Q: What chemical problem does this site on 3-methyl-2-oxobutanoate hydroxymethyltransferase, from a Phycisphaerae bacterium, pose for a binder?

A: It combines a strand with backbone groups available for hydrogen bonding, a patch of nonpolar side chains, and loops carrying charges. A binder has to cover the greasy surface while replacing the water around the polar groups it buries. All structures and binding effects discussed here are computed, not measured.

Q: The target sequence is: MGSLSQSISKIGRYKAEATTAEMAVGLISLAEQMVGSGASMLLVEGTAAEVTEIITSRCEVPVIGIGAGPHCDGQILIAPDVLGLIQGPCPKFSKSYDNLAERTVKAFEAYAGEVENQQYPDAEHSYHMKSGELERLQELLDKP

The starting design, a 67-residue minibinder, is: MEELLYFVPGPDGAVILYINKKRKNKKKKKYSEKELFELAKELMALVADEDEEEVEKYMKKFKKLLK

Predicted starting complex, target first:
């Protein structure tokens, strides 16, 4: 149920490390077969960087990698990994470029501290009675 | 760089695709901008496990936000 394979796919996809020469020969052959059969782009996941580089240099179509080394034609990551919004274990290939989880906690702590000390909302973030109206209200409330 | 960067929501957060149009490999086919968009759409649909029509909406919406 995960595949939308009803349309004829132009994407050749595989997930294989190919860390030995024997595995690499097979994977390179598979990549070339996919292109020969009409694939217009390859998606490779978890493949050894050296093997991906060879496939990329040999194939006439773009090779897009997920954790397949820097020597391909494009890269995929997910935004939580890039931003440092970690919800669980991260793959080895994931790299964080910010720490939004930490920044979020610090912002919430600062907010909570201001609420606790009655500093938020400050005057700039509050609505106020017009000049003289608080006194007039008090007079109205004191009327018999 | 923003012309080659695509975002599509997925089950584990937004999927980010970057395509390097300036690779120096004369063996590579030259795809038009339209052809590359269509391939990126199919790729992102596969990775995000989503309909291409929905993927296209997100790809266009995100590009609009980037100007």
């Amino acid at each position: 149920m995960g595949s939308l394979s009803q349309s004829i796919s132009k994407i050749g996809r595989y997930k294989a490390e190919a860390t030995t020469a024997e595995m690499a020969v097979g994977l390179i052959s598979l990549a070339e077969q996919m292109v020969g059969s009409g694939a217009s782009m390859l998606l490779v996941e978890g493949t050894a960087a050296e093997v991906t580089e060879i496939i990329t240099s040999r194939c006439e179509v773009p090779v897009i990698g997920i954790g397949a080394g820097p020597h391909c034609d494009g890269q995929i990551l997910i935004a939580p990994d890039v931003l440092g919004l970690i919800q669980g274990p991260c793959p080895k290939f994931s790299k964080s470029y910010d720490n939004l989880a930490e920044r979020t906690v610090k912002a919430f702590e600062a907010y909570a501290g201001e609420v606790e000390n009655q500093q938020y909302p400050d005057a700039e973030h509050s609505y106020h009675m017009k000049s003289g109206e608080l006194e007039r209200l008090q007079e109205l409330l004191d009327k018999p | 760089m923003e012309e080659l960067l695509y975002f599509v929501p997925g089950p584990d957060g937004a999927v980010i695709l970057y395509i390097n149009k300036k690779r120096k490999n004369k063996k590579k086919k030259k795809y038009s901008e339209k052809e590359l968009f269509e391939l990126a759409k199919e790729l992102m649909a596969l990775v995000a496990d989503e309909d291409e029509e929905e993927v296209e909406k997100y790809m266009k919406k995100f590009k609009k936000l980037l100007k």

How do they meet in the model?

A: The binder's second strand and its flanking loops pair with the target's backbone between Asp73 and Ala79. Its second helix lies across the nonpolar patch, while its first helix and the following loop meet the target's loops around Glu60 and Asp73. Every swap is in the binder, and each variant is compared with the reference, the best design up to that point.

Q: Is Leu43 to Thr harmful or helpful?

A: Harmful, the prediction says. Binder Leu43, in the second helix, nestles among the target's Ile11, Met41, Leu43, Ile64 and Ile76. With Thr, the complex can no longer be modelled reliably. A shorter, more polar side chain probably leaves that greasy pocket underfilled. The starting design remains the reference.

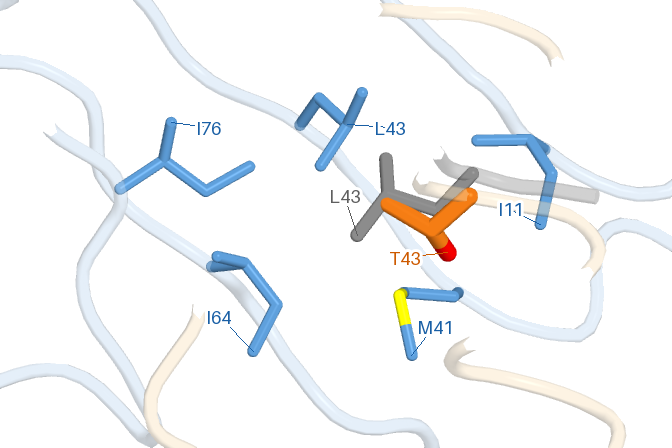
Leu43 to Thr, with the old side chain gray, the new one orange, and target Ile11, Met41, Leu43, Ile64 and Ile76 blue. These views use one predicted model apiece and draw its polar contacts as dashes; the text goes by what most predictions agree on, which may be fewer bonds.

Q: In which direction do Lys28 to His and Tyr31 to Gln together push binding?

A: Downward, as modelled, so neither is kept. In the binder's loop, Lys28 hydrogen-bonds to the backbone of target Thr56, Cys59 and Val61 and forms a salt bridge with Asp73. Binder Tyr31 bonds to the backbone of target Ser40 and rests against Pro62. The variant's placement is uncertain. His lacks lysine's reach and dependable charge, and Gln has no ring, so either could be responsible.

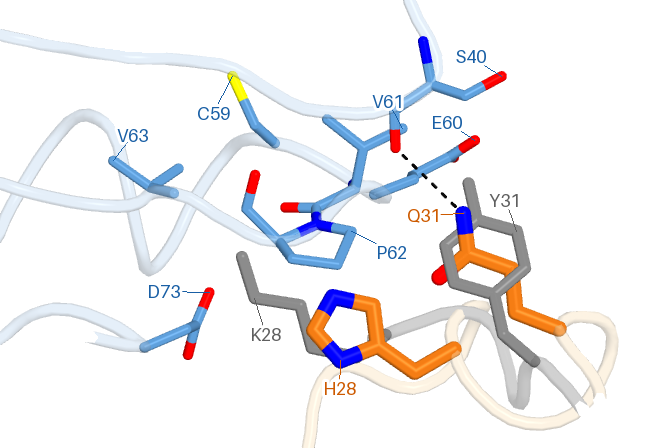
Lys28 to His and Tyr31 to Gln, near target Ser40, Cys59, Glu60, Val61, Pro62 and Asp73.

Q: Determine whether binding rises after Asp49 to Pro with Glu50 to Asp.

A: No, it is predicted to fall, and the pair is dropped. Neither loop residue has a lasting contact with the target beforehand, yet the variant has no trustworthy bound structure. The contacts do not explain this, though proline might strain the binder's own loop.

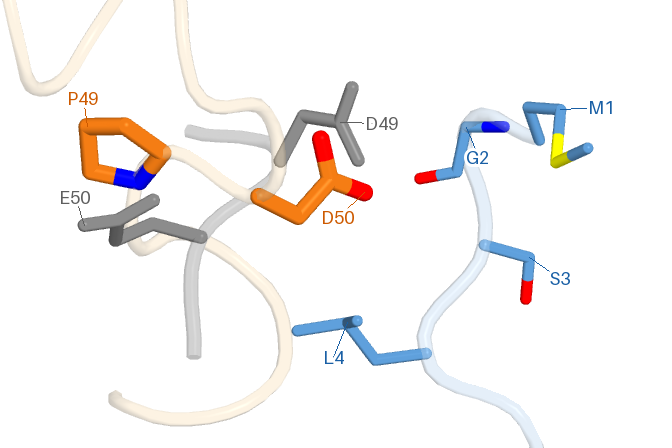
Asp49 to Pro and Glu50 to Asp, laid onto the earlier design's pose, with target Met1, Gly2, Ser3 and Leu4.

Q: Is Ala14 to Leu with Lys24 to Ile harmful or helpful?

A: Very helpful, by prediction, and this variant becomes the reference. Binder Leu14 keeps the loop's backbone hydrogen bond to target Ala79 and also leans against that residue. In the first helix, Lys24 has no steady partner, whereas Ile24 settles against target Pro62 and Asp73. Nearby, binder Lys27 takes over from Lys28 in bonding to the backbone of target Thr56. Covering the proline ring with a nonpolar side chain is a plausible gain, but the swaps come together and neither can claim the credit.

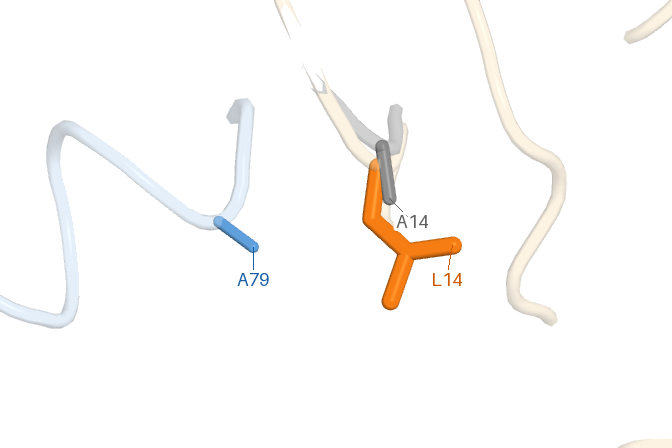
Ala14 to Leu, beside target Ala79.

Q: In which direction does Lys30 to Asp push binding?

A: Nowhere; predicted binding stays about level, and the reference stands. Neither residue at this loop position engages the target steadily. Backbone bonds to target Thr56 and Cys59 pass from binder Lys27 to Lys28, which suggests that these lysines can cover for each other.

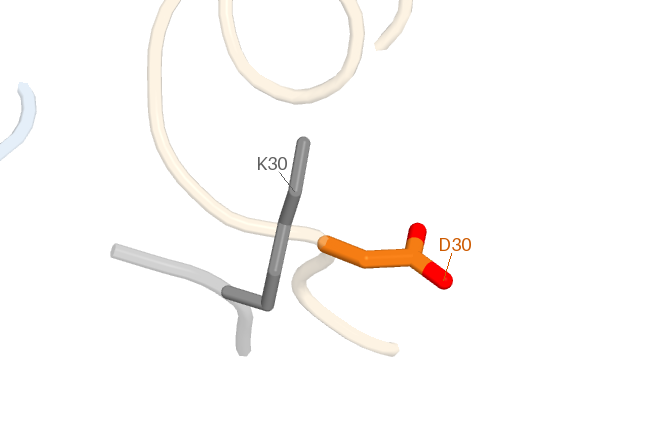
Lys30 to Asp, with the old binder laid onto the new pose and no target residue close enough to draw.

Q: Determine whether binding rises after Arg23 to Asp.

A: No, it falls sharply in the prediction, and Arg23 stays. From the binder's first helix, it hydrogen-bonds to the backbone of target His71 and Cys72 and forms a salt bridge with Asp73. Asp only grazes Cys72 and Asp73. The likely cost is losing those bonds while setting one negative charge near another.

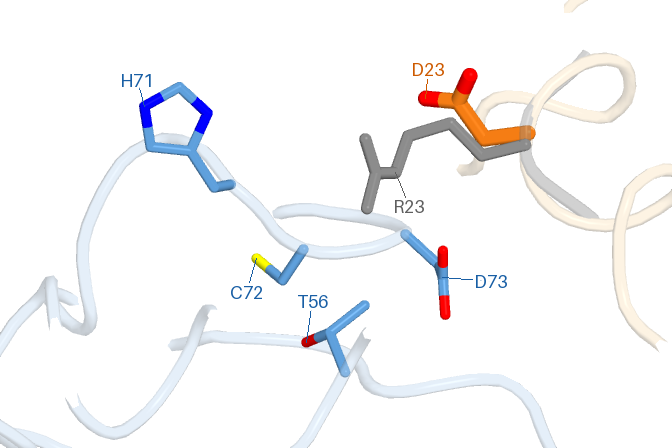
Arg23 to Asp, near target Thr56, His71, Cys72 and Asp73.

Q: Is Glu42 to Arg harmful or helpful?

A: Neither, going by the prediction, so Glu42 remains. This second-helix residue hydrogen-bonds to target Ser9 and the backbone of Lys10, and lies along Ile11. Arg lets go of Lys10 but bonds to the backbone of Ser9 and still meets Ile11. A long side chain with a polar tip seems to serve here with either charge.

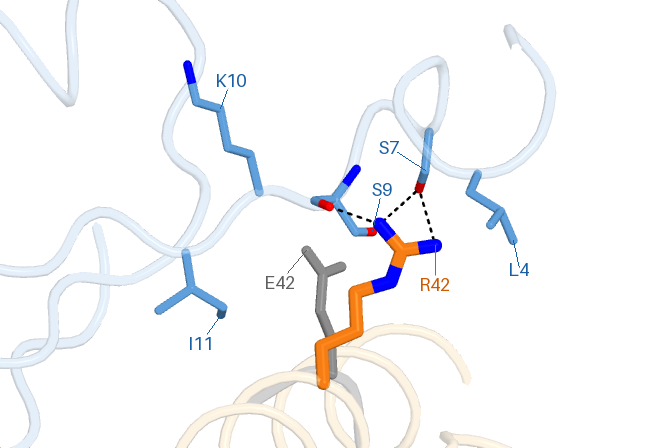
Glu42 to Arg, beside target Ser9, Lys10 and Ile11.

Q: In which direction do Leu39 to Tyr and Leu43 to Met push binding?

A: Downward, in the model, and both leucines stay. Binder Tyr39 meets target Lys10, Ser40 and Met41 just as Leu does, and Met43 keeps the same pocket neighbours. The unchanged contacts leave the decline unexplained. The bulkier ring or the more flexible Met may fit less snugly.

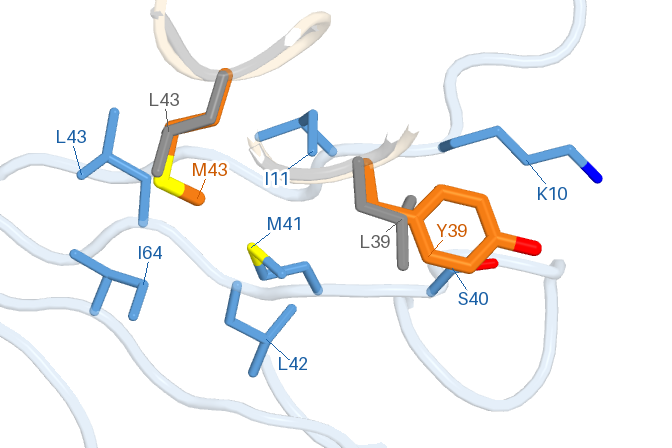
Leu39 to Tyr and Leu43 to Met, among target Lys10, Ile11, Ser40, Met41, Leu43 and Ile64.

Q: Determine whether binding rises after Leu14 to Gln with Leu43 to Arg.

A: No, a steep fall is predicted, and neither is kept. The reference holds target Ala79 through binder Leu14 and fills the pocket with binder Leu43, but the variant cannot be placed with confidence. Burying arginine's charge among nonpolar side chains is the likelier problem, although Gln14 may contribute.

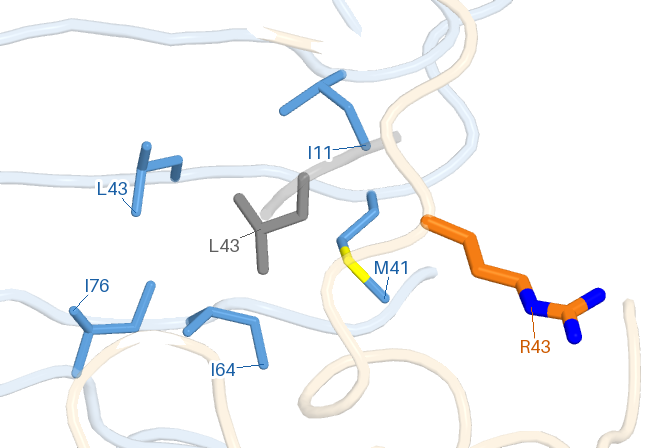
Leu43 to Arg, laid onto the earlier design's pose, with target Ile11, Met41, Leu43, Ile64 and Ile76.

Q: Is Leu17 to Glu harmful or helpful?

A: Harmful, according to the prediction, so Leu17 stays. It projects from the binder's pairing strand onto target Ile76. Glu still reaches Ile76, but a carboxylate there presumably gives up water without gaining a polar partner. Keeping a contact is not the same as suiting it.

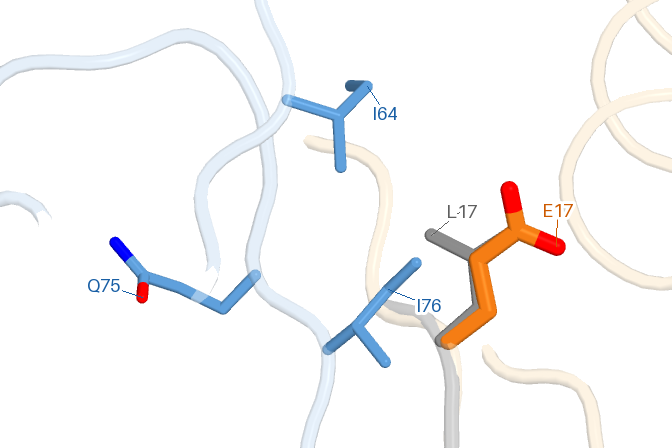
Leu17 to Glu, near target Ile64, Gln75 and Ile76.

Q: In which direction do Val15 to Pro and Tyr31 to His push binding?

A: Far downward, as computed, and the reference is unchanged. Binder Pro15, like Val, only brushes target Ile76, Leu77 and Ile78. His31 stays against target Pro62 but loses tyrosine's hold on Ser40, while binder Lys27 loses its bonds to target Thr56 and Cys59. The shorter reach of His could matter, as could a proline distorting the pairing strand.

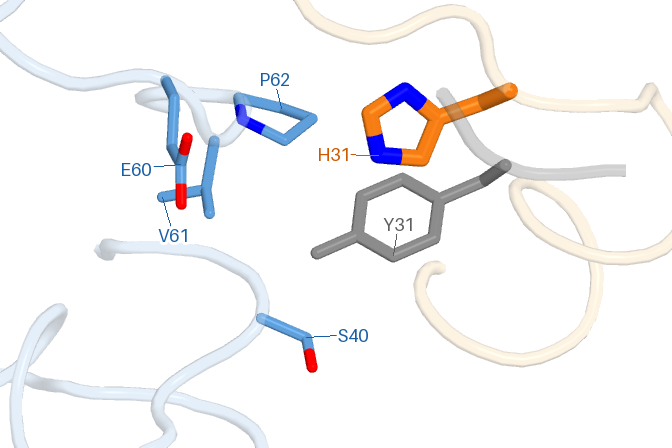
Tyr31 to His, near target Ser40, Glu60, Val61 and Pro62.

Q: Determine whether binding rises after Tyr31 to Trp with Leu43 to Lys.

A: No, it is expected to drop a long way, so both are discarded. No dependable complex emerges to compare with the old contacts. Trp lacks the hydroxyl that probably bonds to target Ser40, and Lys brings charge to the greasy pocket. The result echoes the variant carrying Arg43, though neither isolates the charge.

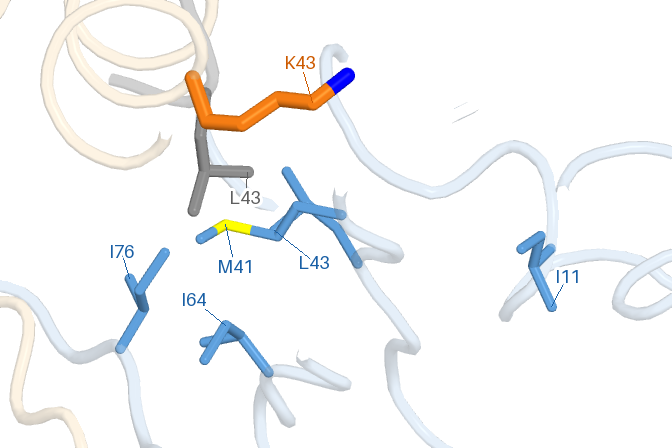
Leu43 to Lys, among target Ile11, Met41, Leu43, Ile64 and Ile76.

Q: Is Tyr18 to Lys harmful or helpful?

A: Neither, the model suggests, and Tyr18 is retained. This strand residue bonds to target Gln75 backbone to backbone, and Lys does the same. The ring appears to add little at the interface.

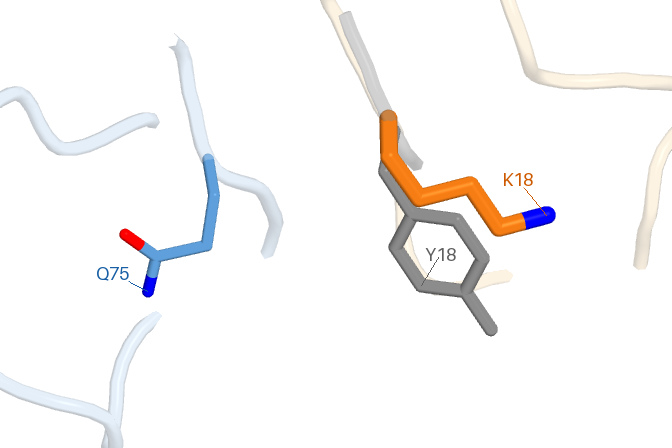
Tyr18 to Lys, beside target Gln75.

Q: In which direction does Tyr18 to Ser push binding?

A: Nowhere; the prediction stays roughly put, as does the reference. Even small Ser preserves the backbone bond to target Gln75. With aromatic, charged and small polar residues faring alike, this position seems to work through its main chain.

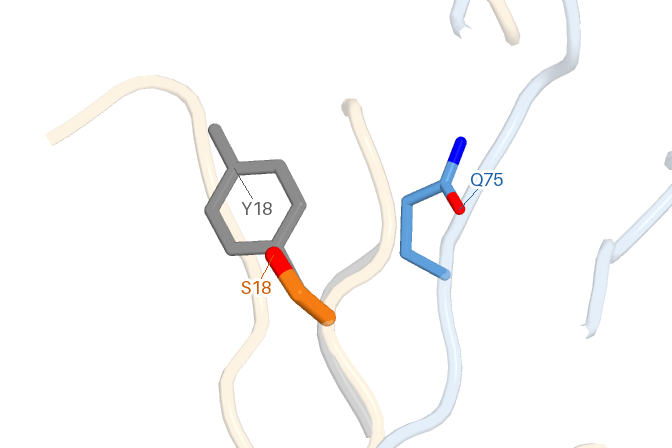
Tyr18 to Ser, beside target Gln75.

Q: Determine whether binding rises after Ile24 to Lys with Glu42 to Val.

A: No, modelled binding falls heavily, and neither is carried forward. The way the variant sits is uncertain. Lys24 undoes the swap that covers target Pro62, while Val42 has no polar tip for target Ser9 or Lys10 and suits a helix less well. Either loss, or both, could account for it.

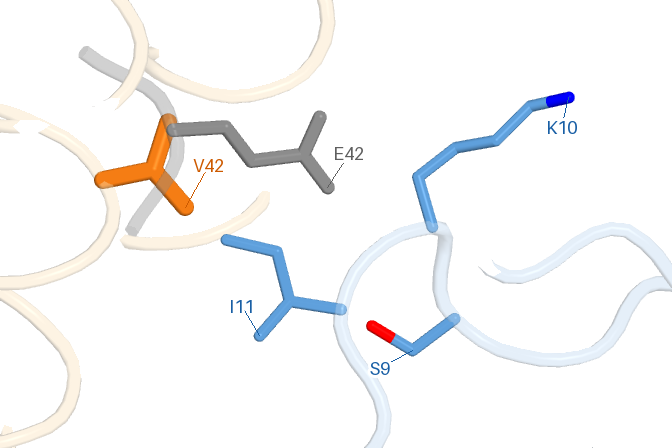
Glu42 to Val, near target Ser9, Lys10 and Ile11.

Q: Is Leu14 to Gly harmful or helpful?

A: Helpful, as predicted, and this variant becomes the reference, with Ile24 retained. Gly14 gives up leucine's side-chain contact with target Ala79 but keeps the backbone bond, and Phe7, from the binder's first strand, now rests on Ala79. Glycine may ease the loop's turn or make room for the ring. The leucine side chain seems dispensable, which hints that Ile24 matters more in the earlier pair.

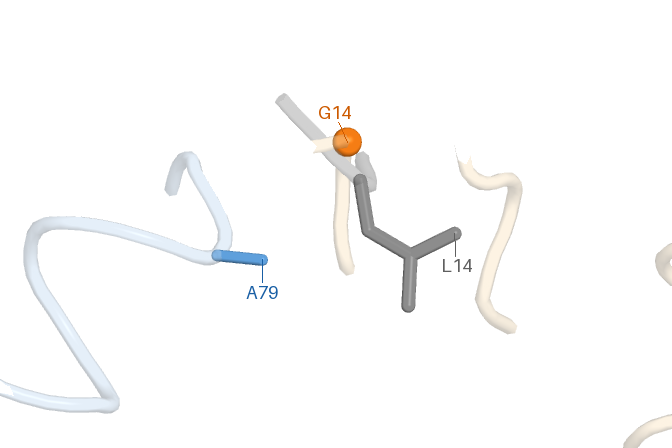
Leu14 to Gly, beside target Ala79.

Q: In which direction do Asp12 to Glu and Leu46 to Met push binding?

A: Downward, by prediction, so both are left behind. In the binder's loop, Asp12 skims target Pro80, and Glu also skims Ile78. In the second helix, Met46 keeps leucine's contact with target Ile11 and adds Arg13. The added contacts bring no net gain and do not reveal the cause of the decline.

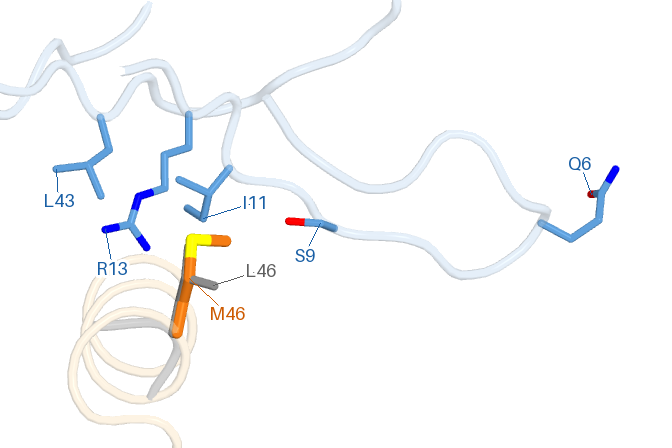
Leu46 to Met, near target Gln6, Ser9, Ile11, Arg13 and Leu43.

Q: Determine whether binding rises after Ile19 to Tyr with Tyr31 to Val.

A: No, the computed fall is large, and the reference holds. Ile19, on the binder's pairing strand, lies just within reach of target Ile64, Asp73 and Gly74. The variant's position is unresolved, but Tyr19 could crowd that space, and Val31 cannot supply tyrosine's bond to target Ser40 or its ring against Pro62. Their shares cannot be separated.

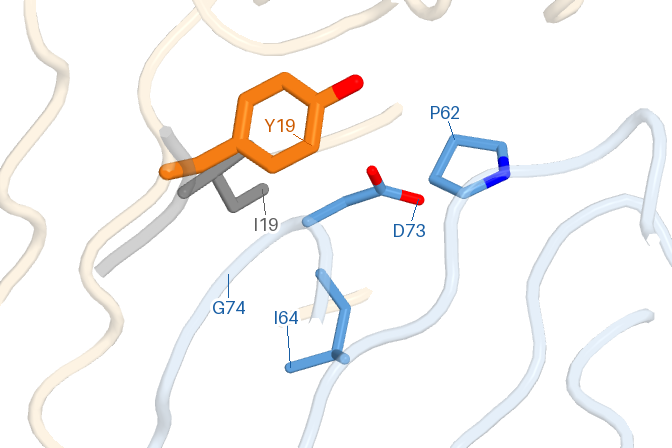
Ile19 to Tyr, near target Pro62, Ile64, Asp73 and Gly74.

Q: Is Phe7 to Tyr with Gly14 to Ala harmful or helpful?

A: Very harmful, in the prediction, and neither is kept. Binder Tyr7 still rests on target Ala79, and Ala14 keeps the backbone bond to it, so the contacts offer no explanation. The added hydroxyl or methyl might crowd this corner, or Ala might restrict the turn.

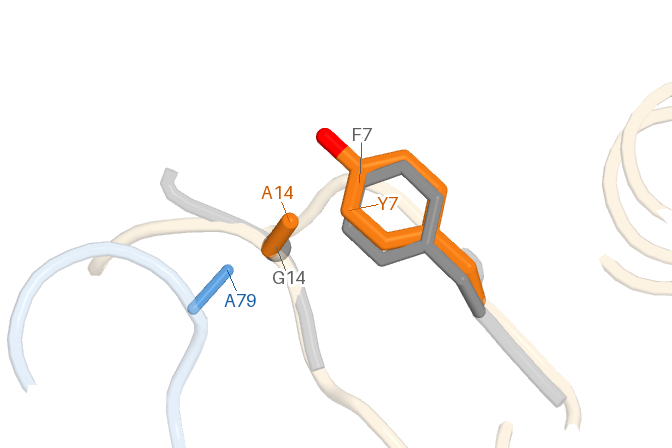
Phe7 to Tyr and Gly14 to Ala, beside target Ala79.

Q: Which design comes out best overall?

A: The one that differs from the start by Ala14 to Gly and Lys24 to Ile. It is predicted to bind far better than the starting design, and its interface is modelled with confidence.

Its sequence is: MEELLYFVPGPDGGVILYINKKRINKKKKKYSEKELFELAKELMALVADEDEEEVEKYMKKFKKLLK

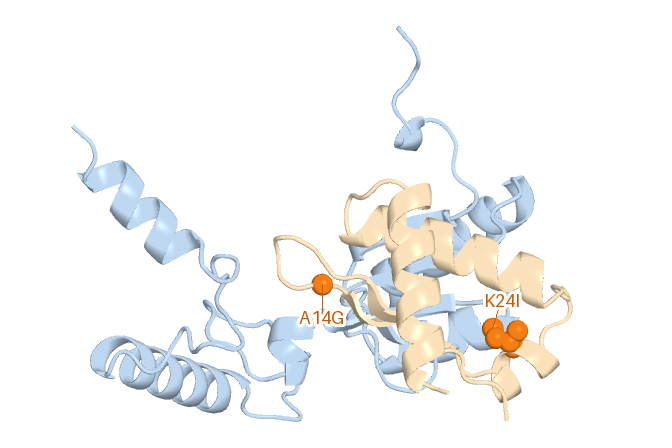
The whole final complex, with the target pale blue, the binder pale orange, and side chains that differ from the start as orange spheres.

Q: What does this target want from a binder?

A: The predictions favor a strand that pairs through binder positions 14, 16, 18 and 20 with target Ala79, Leu77, Gln75 and Asp73. Gly is preferred to Leu at 14, with Phe7 alongside, while position 18 accepts varied side chains.

They also favor nonpolar cover for the greasy patch: binder Leu43 in the pocket and Leu17 on target Ile76, flanked in the best design by Leu39, Leu46 and Val47. At the target's loops, they favor binder Arg23 and a lysine at 27 or 28 for Asp73 and nearby backbone carbonyls. Binder Ile24 and Tyr31 appear to suit target Pro62, with the tyrosine also bonding to Ser40, though neither is tested alone. Binder position 42 takes a long polar side chain of either charge, and position 30 tolerates charge reversal.

They disfavor a small polar residue at binder position 43, and probably a charged one too, along with an acid at 17 or 23. Both variants that introduce proline also fare worse in the models, so the pairing strand and the loop after the second helix call for caution even where they hardly meet the target.